The target is tRNA-intron lyase from Nosema bombycis, an enzyme that cuts introns out of precursor tRNAs. The site on it combines the exposed edge of a β-sheet with the face of a neighboring helix.

Target sequence: MVSLKSYAESLGFFVSDGFKYGVDLLLYTDHPSKVHSKYALLLDRNQSFFEIVAIQRVCCSVNKRLIFVKENEGKYEFYWIRRSINLNKKWDE

Starting binder, a 66-residue minibinder: GRRVHVLNFPVSEAEADLDVGDVPLEVAASVDPAELFRFPPARFRITRRGGRVRITIEVEVDDDDQ

Folding the sequences together gives this model.
């Protein structure tokens, strides 16, 4: 299976590590000298739910999209975890 | 057809008293990894069962992407 970094590069992104934000990778839509990173990729490592919430808050504060990544049967699955636009929306308990 | 994705996250003992219903998150699934910018409309549900939070995401897809 190809690494997540190599996979993102094959899609046309520039990539750097995301350790500062508690994520694995930062993806840039252009050269990093010209733009801020747009996506923050976090690989599934059985993180707690509230750890994910904390990471999402950091990503939101710096205007990056948090993409949660699962490896499944030799492929990557991508999930955008974002702040709710409608604060009146309710969850099932 | 319809694809269903399920995410499960543990809740640590230090977090046991936190209420997941107050967390303002939405989750969407990509149907095409090559298009990270495209997350089609989805129904999602977040529930807590004891020490785990489950997120179910339902996405409509066409043809044989299943």
């Amino acid at each position: 299976m190809v690494s997540l970094k190599s996979y993102a590069e094959s899609l046309g992104f520039f990539v750097s590590d995301g350790f500062k934000y508690g994520v694995d990778l930062l993806l840039y839509t252009d050269h990093p000298s010209k733009v801020h990173s747009k996506y923050a990729l976090l690989l599934d490592r059985n993180q707690s739910f509230f750890e994910i919430v904390a990471i999402q808050r950091v990503c939101c504060s710096v205007n990056k999209r948090l993409i949660f990544v699962k490896e499944n049967e030799g492929k990557y699955e991508f999930y955008w975890i974002r702040r709710s636009i409608n604060l009146n929306k309710k969850w099932d308990e | 057809g319809r694809r269903v994705h399920v995410l499960n996250f543990p809740v640590s003992e230090a977090e046991a008293d936190l209420d997941v219903g107050d967390v303002p998150l939405e989750v969407a699934a990509s149907v095409d990894p090559a298009e990270l910018f495209r997350f089609p409309p989805a129904r999602f549900r977040i529930t807590r069962r004891g020490g785990r939070v489950r997120i179910t995401i339902e996405v409509e897809v066409d043809d044989d992407d299943q």

At the start, the binder's second strand runs alongside target residues F78 to R82, while its first strand and the loop that follows cover the target helix around F49 and F50. All structures and changes in binding described here come from calculation, not experiment. Each round mutates the running best, and its mutations carry forward only if the prediction improves.

What follows from L18→I, in a binder loop, together with E26→D in the second strand? Predicted binding is essentially unchanged. Isoleucine rests against target F50 as leucine does. The shorter aspartate keeps the backbone hydrogen bond and salt bridge to target R82 but loses a hydrogen bond to S84, while binder F44 gains contact with target K90. The starting design remains the running best.

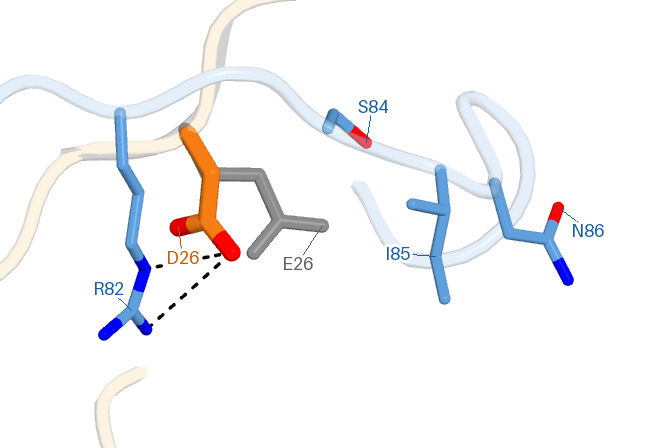
E26→D beside target R82 and S84, with the old side chain in gray, the new one in orange and target residues in blue. Here and below, any dashes link polar atoms that lie close in one sampled model; the text goes by what most predictions agree on, which may be fewer bonds.

How does the loop mutation L36→Q fare? It is favored by the calculation and joins the running best. Leucine lies against target F13 and F78, whereas the polar glutamine only grazes L11, F13 and Y39. These lighter contacts do not explain the gain.

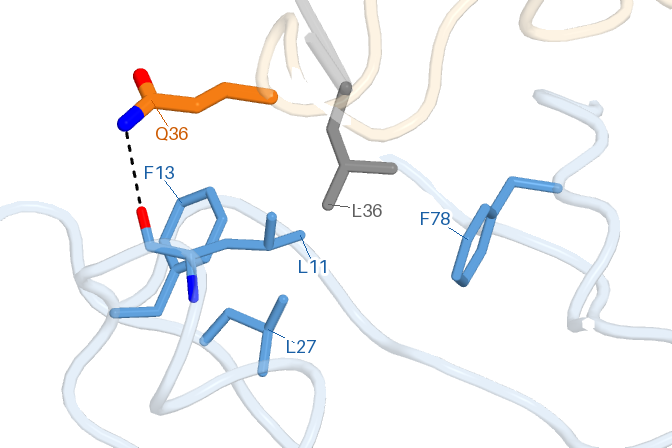
L36→Q among target L11, F13, L27 and F78.

What happens when L18→R is paired with A28→S in the second strand? Predicted binding is improved, and both mutations are kept. Arginine still leans on target F50, and serine retains the backbone hydrogen bond to target W80. More polar side chains may suit partly exposed positions, but the contacts are unchanged and neither mutation can be credited alone.

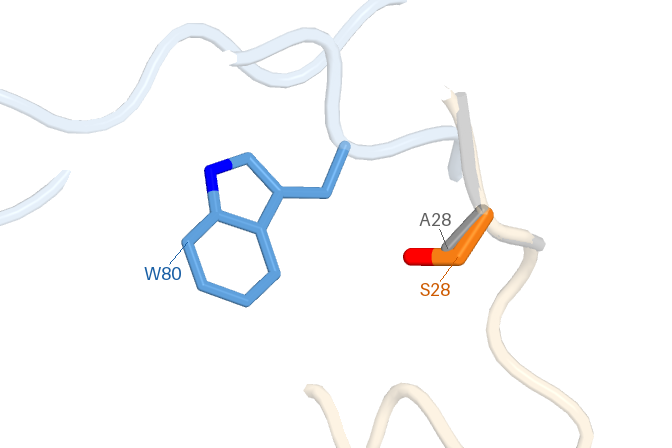
A28→S next to target W80.

What do L25→N and S28→G, both in the second strand, do? They are strongly disfavored, and the calculation cannot place the binder reliably. In the running best, L25 nestles among target F49, Q56 and I81. A polar asparagine probably suits that largely hydrophobic spot poorly, and flexible glycine may loosen the strand where it pairs with target W80. Both are discarded.

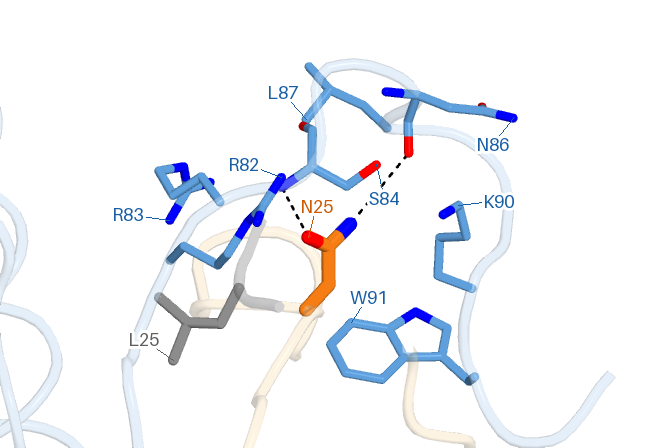
L25→N with target residues including R82, S84 and W91.

What is the effect of E15→G, in the loop after the first strand? This variant is expected to be a weaker binder, so E15 stays. Glutamate hydrogen-bonds to target S48 and lies against F50, while glycine, with no side chain, makes no lasting contact. A new hydrogen bond from binder S28 to target R82 apparently does not compensate.

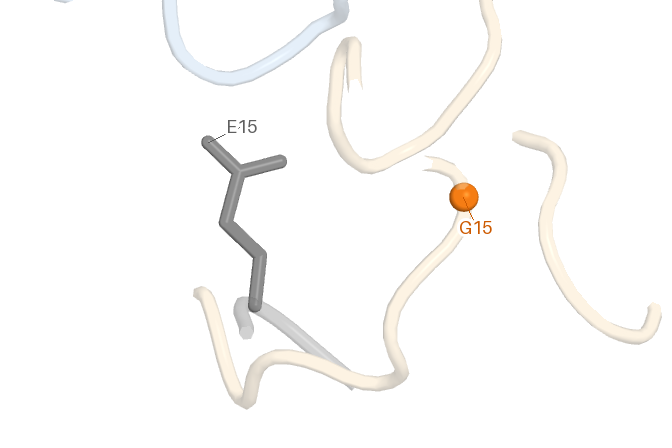
E15→G, with the old binder laid onto the new pose and no target residue near enough to draw.

How does the design respond to H5→F in the first strand plus L25→I? The calculation favors the pair, which becomes part of the running best. Phenylalanine gives up histidine's hydrogen bond to target Y79 but stays against that residue. Isoleucine keeps leucine's target partners, F49, Q56 and I81. A less polar ring and a β-branched residue suited to strands could each help, though their effects cannot be separated.

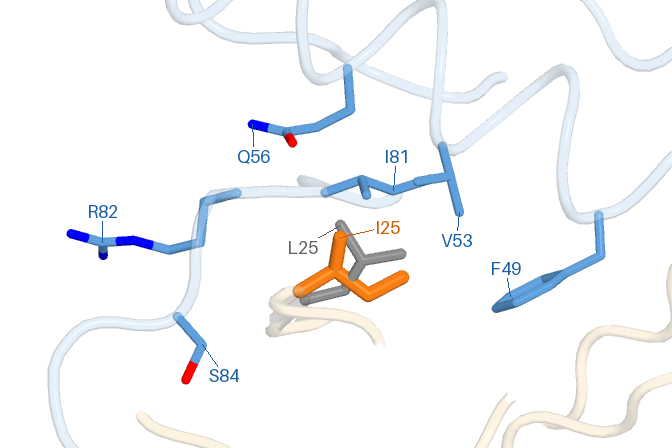
L25→I with target F49, V53, Q56 and I81.

What comes of combining E15→S and S30→N, both in loops, with I46→Q in the third strand? Predicted binding is greatly reduced, and none is kept. Serine at 15 still touches target F50 but lacks the hydrogen bond to S48. N30 keeps the backbone bond to target F78 and adds packing there, Q46 sets a polar group against target F49, and binder L7 loses target F68. The missing S48 bond echoes the glycine result but may be only part of the cost.

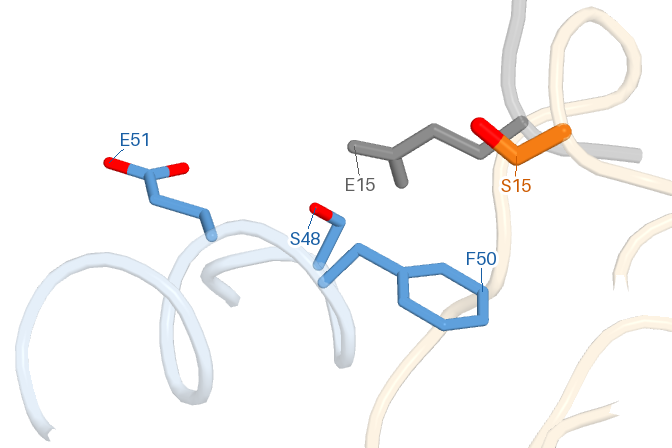
E15→S near target S48, F50 and E51.

And E26→P on its own? It is heavily disfavored, with no dependable model of the complex, and is dropped. E26 contacts target R82 and S84 and pairs with the backbone of R82. Proline has no amide hydrogen to donate and distorts strands, so it probably breaks the pairing that aspartate preserves.

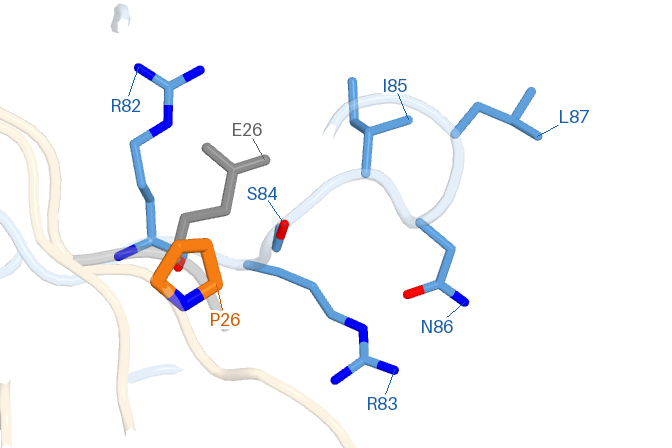
E26→P alongside target R82 to L87.

Does P10→Y, at the end of the first strand, alter the prediction? Predicted binding stays about the same, and P10 is retained. Tyrosine meets the same target residues, N46, Q47 and S48, and keeps the backbone hydrogen bond with F49; elsewhere, binder R43 reaches target D92. Backbone placement seems to matter more here than side-chain identity.

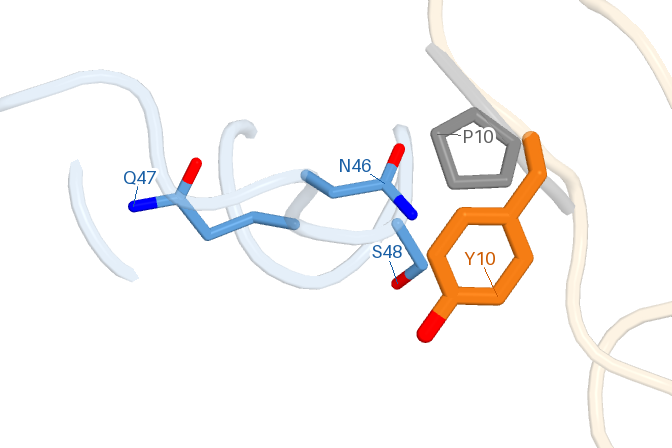
P10→Y beside target N46, Q47 and S48.

Where do the loop mutations S12→K, G21→D and Q36→I lead? The result is expected to be a stronger binder and becomes the running best. K12 settles against target S48, which serine only brushes, and D21 makes a faint new contact with target K90. I36 replaces glutamine's glancing contacts with packing against target Y7, L11 and F78. Nearby, binder S30 gains packing with target F78, and binder F37 with target I67. Better coverage of this hydrophobic patch is a plausible cause, but no mutation is tested alone.

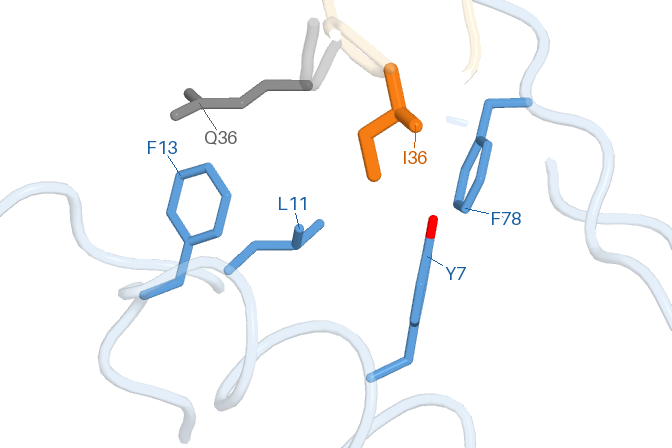
Q36→I among target Y7, L11, F13 and F78.

What about F5→P, R45→A and E58→G, in the first, third and fourth strands? Predicted binding falls sharply, and the set is rejected. P5 still touches target Y79, but R45's packing against target W91 and E58's slight contact with it disappear, and binder I46 leaves target F49. Proline and glycine are both poor strand formers, so the binder's fold may suffer too.

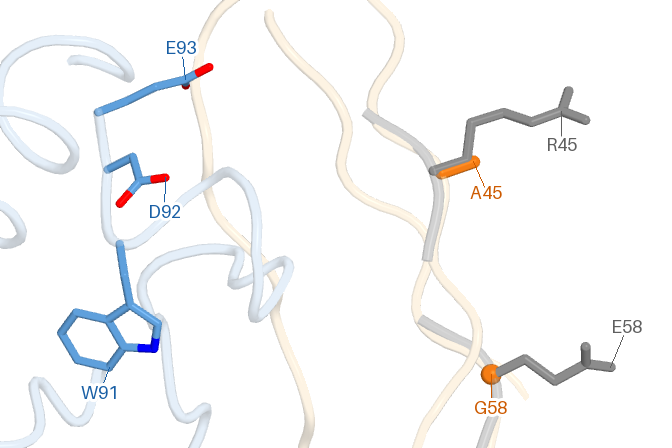
R45→A and E58→G near target W91, D92 and E93.

How do I25→R and the third-strand mutation F44→V turn out? The calculation strongly disfavors them and finds no trustworthy binding arrangement, so neither is kept. Arginine brings a long, charged side chain to where I25 meets target F49, Q56 and I81, and valine removes the ring that lies against target K90. As with asparagine, polarity at 25 is a likely problem, although again a second mutation clouds the inference.

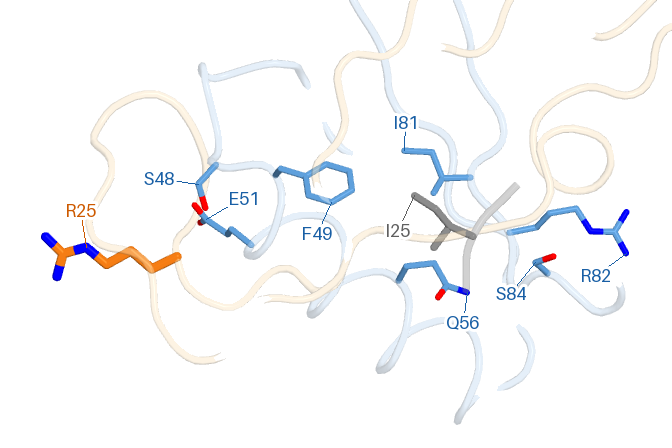
I25→R, laid onto the earlier design's pose, with target F49, Q56 and I81.

What does E15→M do? Predicted binding is reduced, and the running best stands. Methionine maintains contact with target F50 but does not reproduce the hydrogen bond to S48. Glycine, serine and methionine all lose that bond, which suggests that glutamate's carboxylate supplies something packing alone cannot.

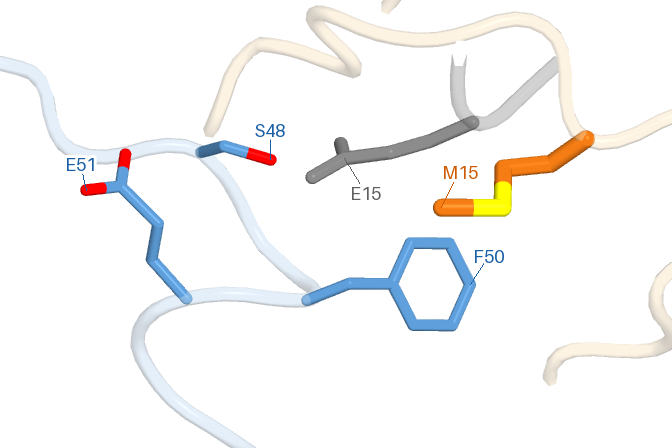
E15→M near target S48, F50 and E51.

How does F44→M compare with the running best? The calculation has no real preference, so F44 remains. Phenylalanine contacts target K90 and makes a backbone hydrogen bond with W91. Methionine instead rests against W91, and binder I46 loses target F49. This part of the interface appears to accept more than one arrangement.

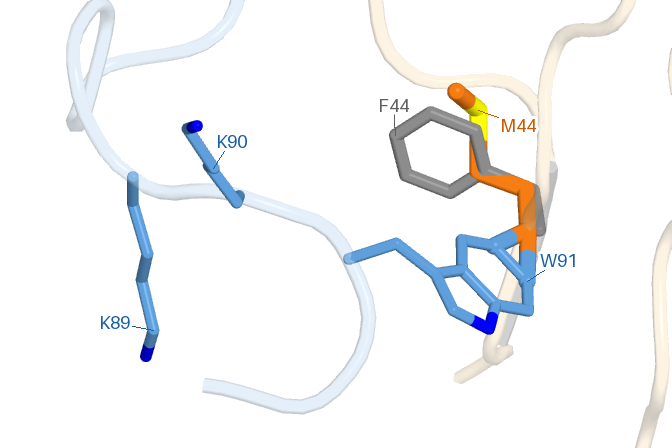
F44→M beside target K89, K90 and W91.

What results from V20→L in a loop and R43→F in the third strand? The variant is expected to bind more weakly and is set aside. Leucine extends valine's contact with target F49 to F50 and W91, adding a backbone hydrogen bond to W91, and binder T47 reaches target D92. However, F43 loses arginine's hold on W91, while binder S30 and I46 lose their packing against target F78 and F49, respectively. Local gains may be outweighed by shifts elsewhere.

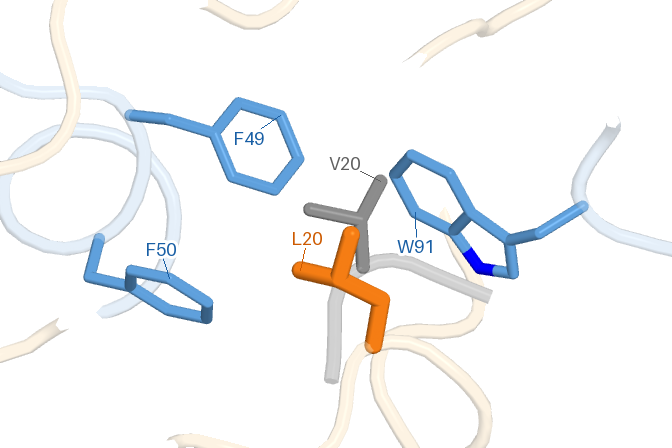
V20→L with target F49, F50 and W91.

What happens with L7→R in the first strand and V27→I in the second? The pair is disfavored by the calculation and not carried forward. Arginine stays against target K70 and Y79, adding a salt bridge to E77 and a hydrogen bond to Y79, but gives up leucine's contact with F68. I27 loses valine's contact with target I81 and only skims W80. Binder I55 gains target F49, while binder S30 loses packing with target F78. The new polar bonds seem not to repay the lost hydrophobic fit.

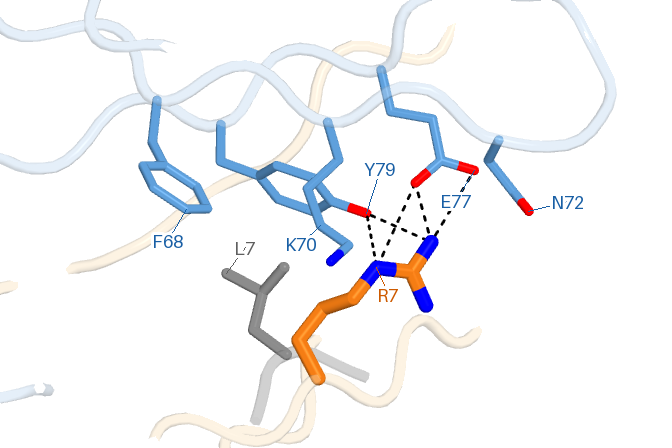
L7→R among target F68, K70, E77 and Y79.

How do V11→A, in a loop, and I55→A, in the fourth strand, fare? A much weaker binder is expected, and both are dropped. V11 sits against target F50 and I55 lightly touches target F49, but neither alanine keeps a steady contact. Binder E26 also loses its hydrogen bond to target S84, and binder S30 its packing with target F78. The smaller side chains may leave gaps both at the interface and inside the binder.

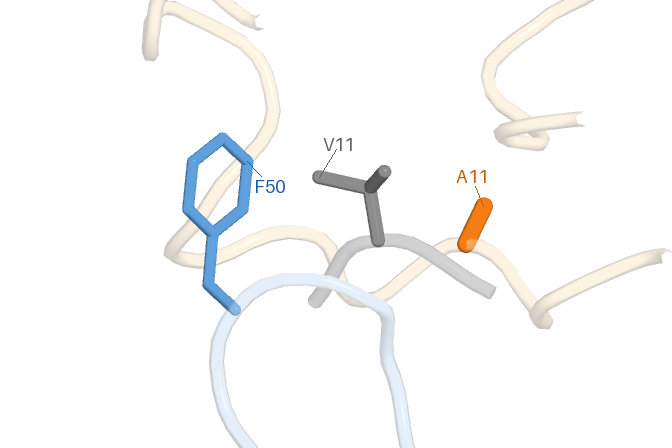
V11→A next to target F50.

What if R18→S accompanies E26→P? Predicted binding is greatly reduced, no reliable complex emerges, and the running best is retained. Serine removes the long side chain that meets target F50. Proline at 26 has a similar effect alone, however, so disrupted pairing with target R82 could account for the result.

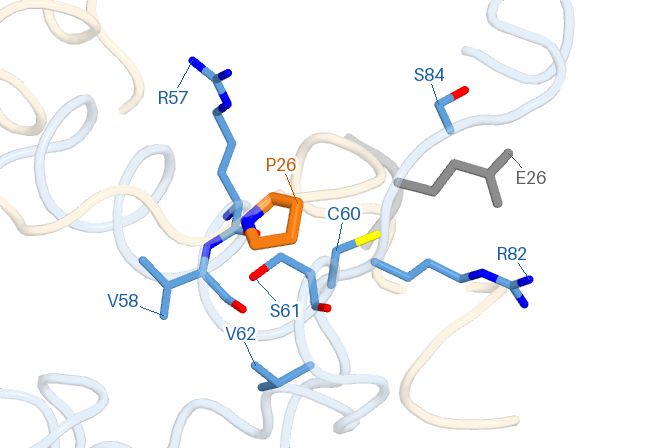
E26→P, laid onto the earlier design's pose, with target residues including R57, R82 and S84.

What does V20→L give when joined by A29→L in the second strand? The combination is strongly disfavored by the calculation and is not adopted. The leucines keep the old partners, target F49 for position 20 and Y79 for 29. Binder V27 and F44 gain target Y79 and K89, respectively, but F5 loses Y79, E26 its hydrogen bond to S84, and S30 its packing with F78. Binder R18 also approaches the like-charged target R57. The extra bulk may push the binder out of position.

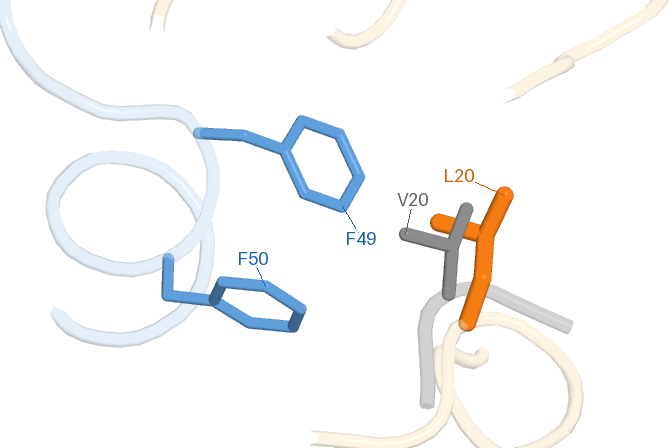
V20→L beside target F49 and F50.

The best design overall is the one from the tenth round, carrying H5→F, S12→K, L18→R, G21→D, L25→I, A28→S and L36→I relative to the start. Its predicted binding is far better than the starting design's, and its interface is modelled with confidence.

Its sequence: GRRVFVLNFPVKEAEADRDVDDVPIEVSASVDPAEIFRFPPARFRITRRGGRVRITIEVEVDDDDQ

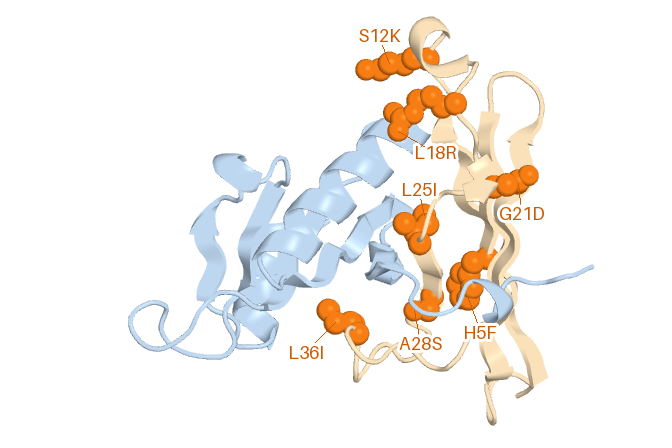
The whole final complex, with the target in pale blue, the binder in pale orange and side chains that differ from the start as orange spheres.

For this target, the predictions favor a regular strand paired with the sheet edge, with binder positions 24, 26, 28 and 30 making backbone hydrogen bonds to target S84, R82, W80 and F78. Around it they favor well-fitted hydrophobic side chains: binder I25, F9 and V23 at target F49, V27 at target I81, F5 and L7 at target Y79, and V11 at target F50. Binder I36, F37 and F39 cover the patch around target F78, although glutamine also outperforms leucine at 36. The best-supported polar side chain is binder E15, which hydrogen-bonds to target S48. Binder positions 10 and 44 each tolerate the alternative tried.

The clearest things to avoid are proline at binder position 26 and the loss of glutamate at 15. Rounds with combined mutations also argue, less directly, against polar or charged residues at 7 and 25, proline or glycine within the strands, smaller side chains at 11 and 55, and added bulk at 20 and 29. Extra contacts alone do not improve predicted binding; the favored designs keep both the strand pairing and the hydrophobic fit around it.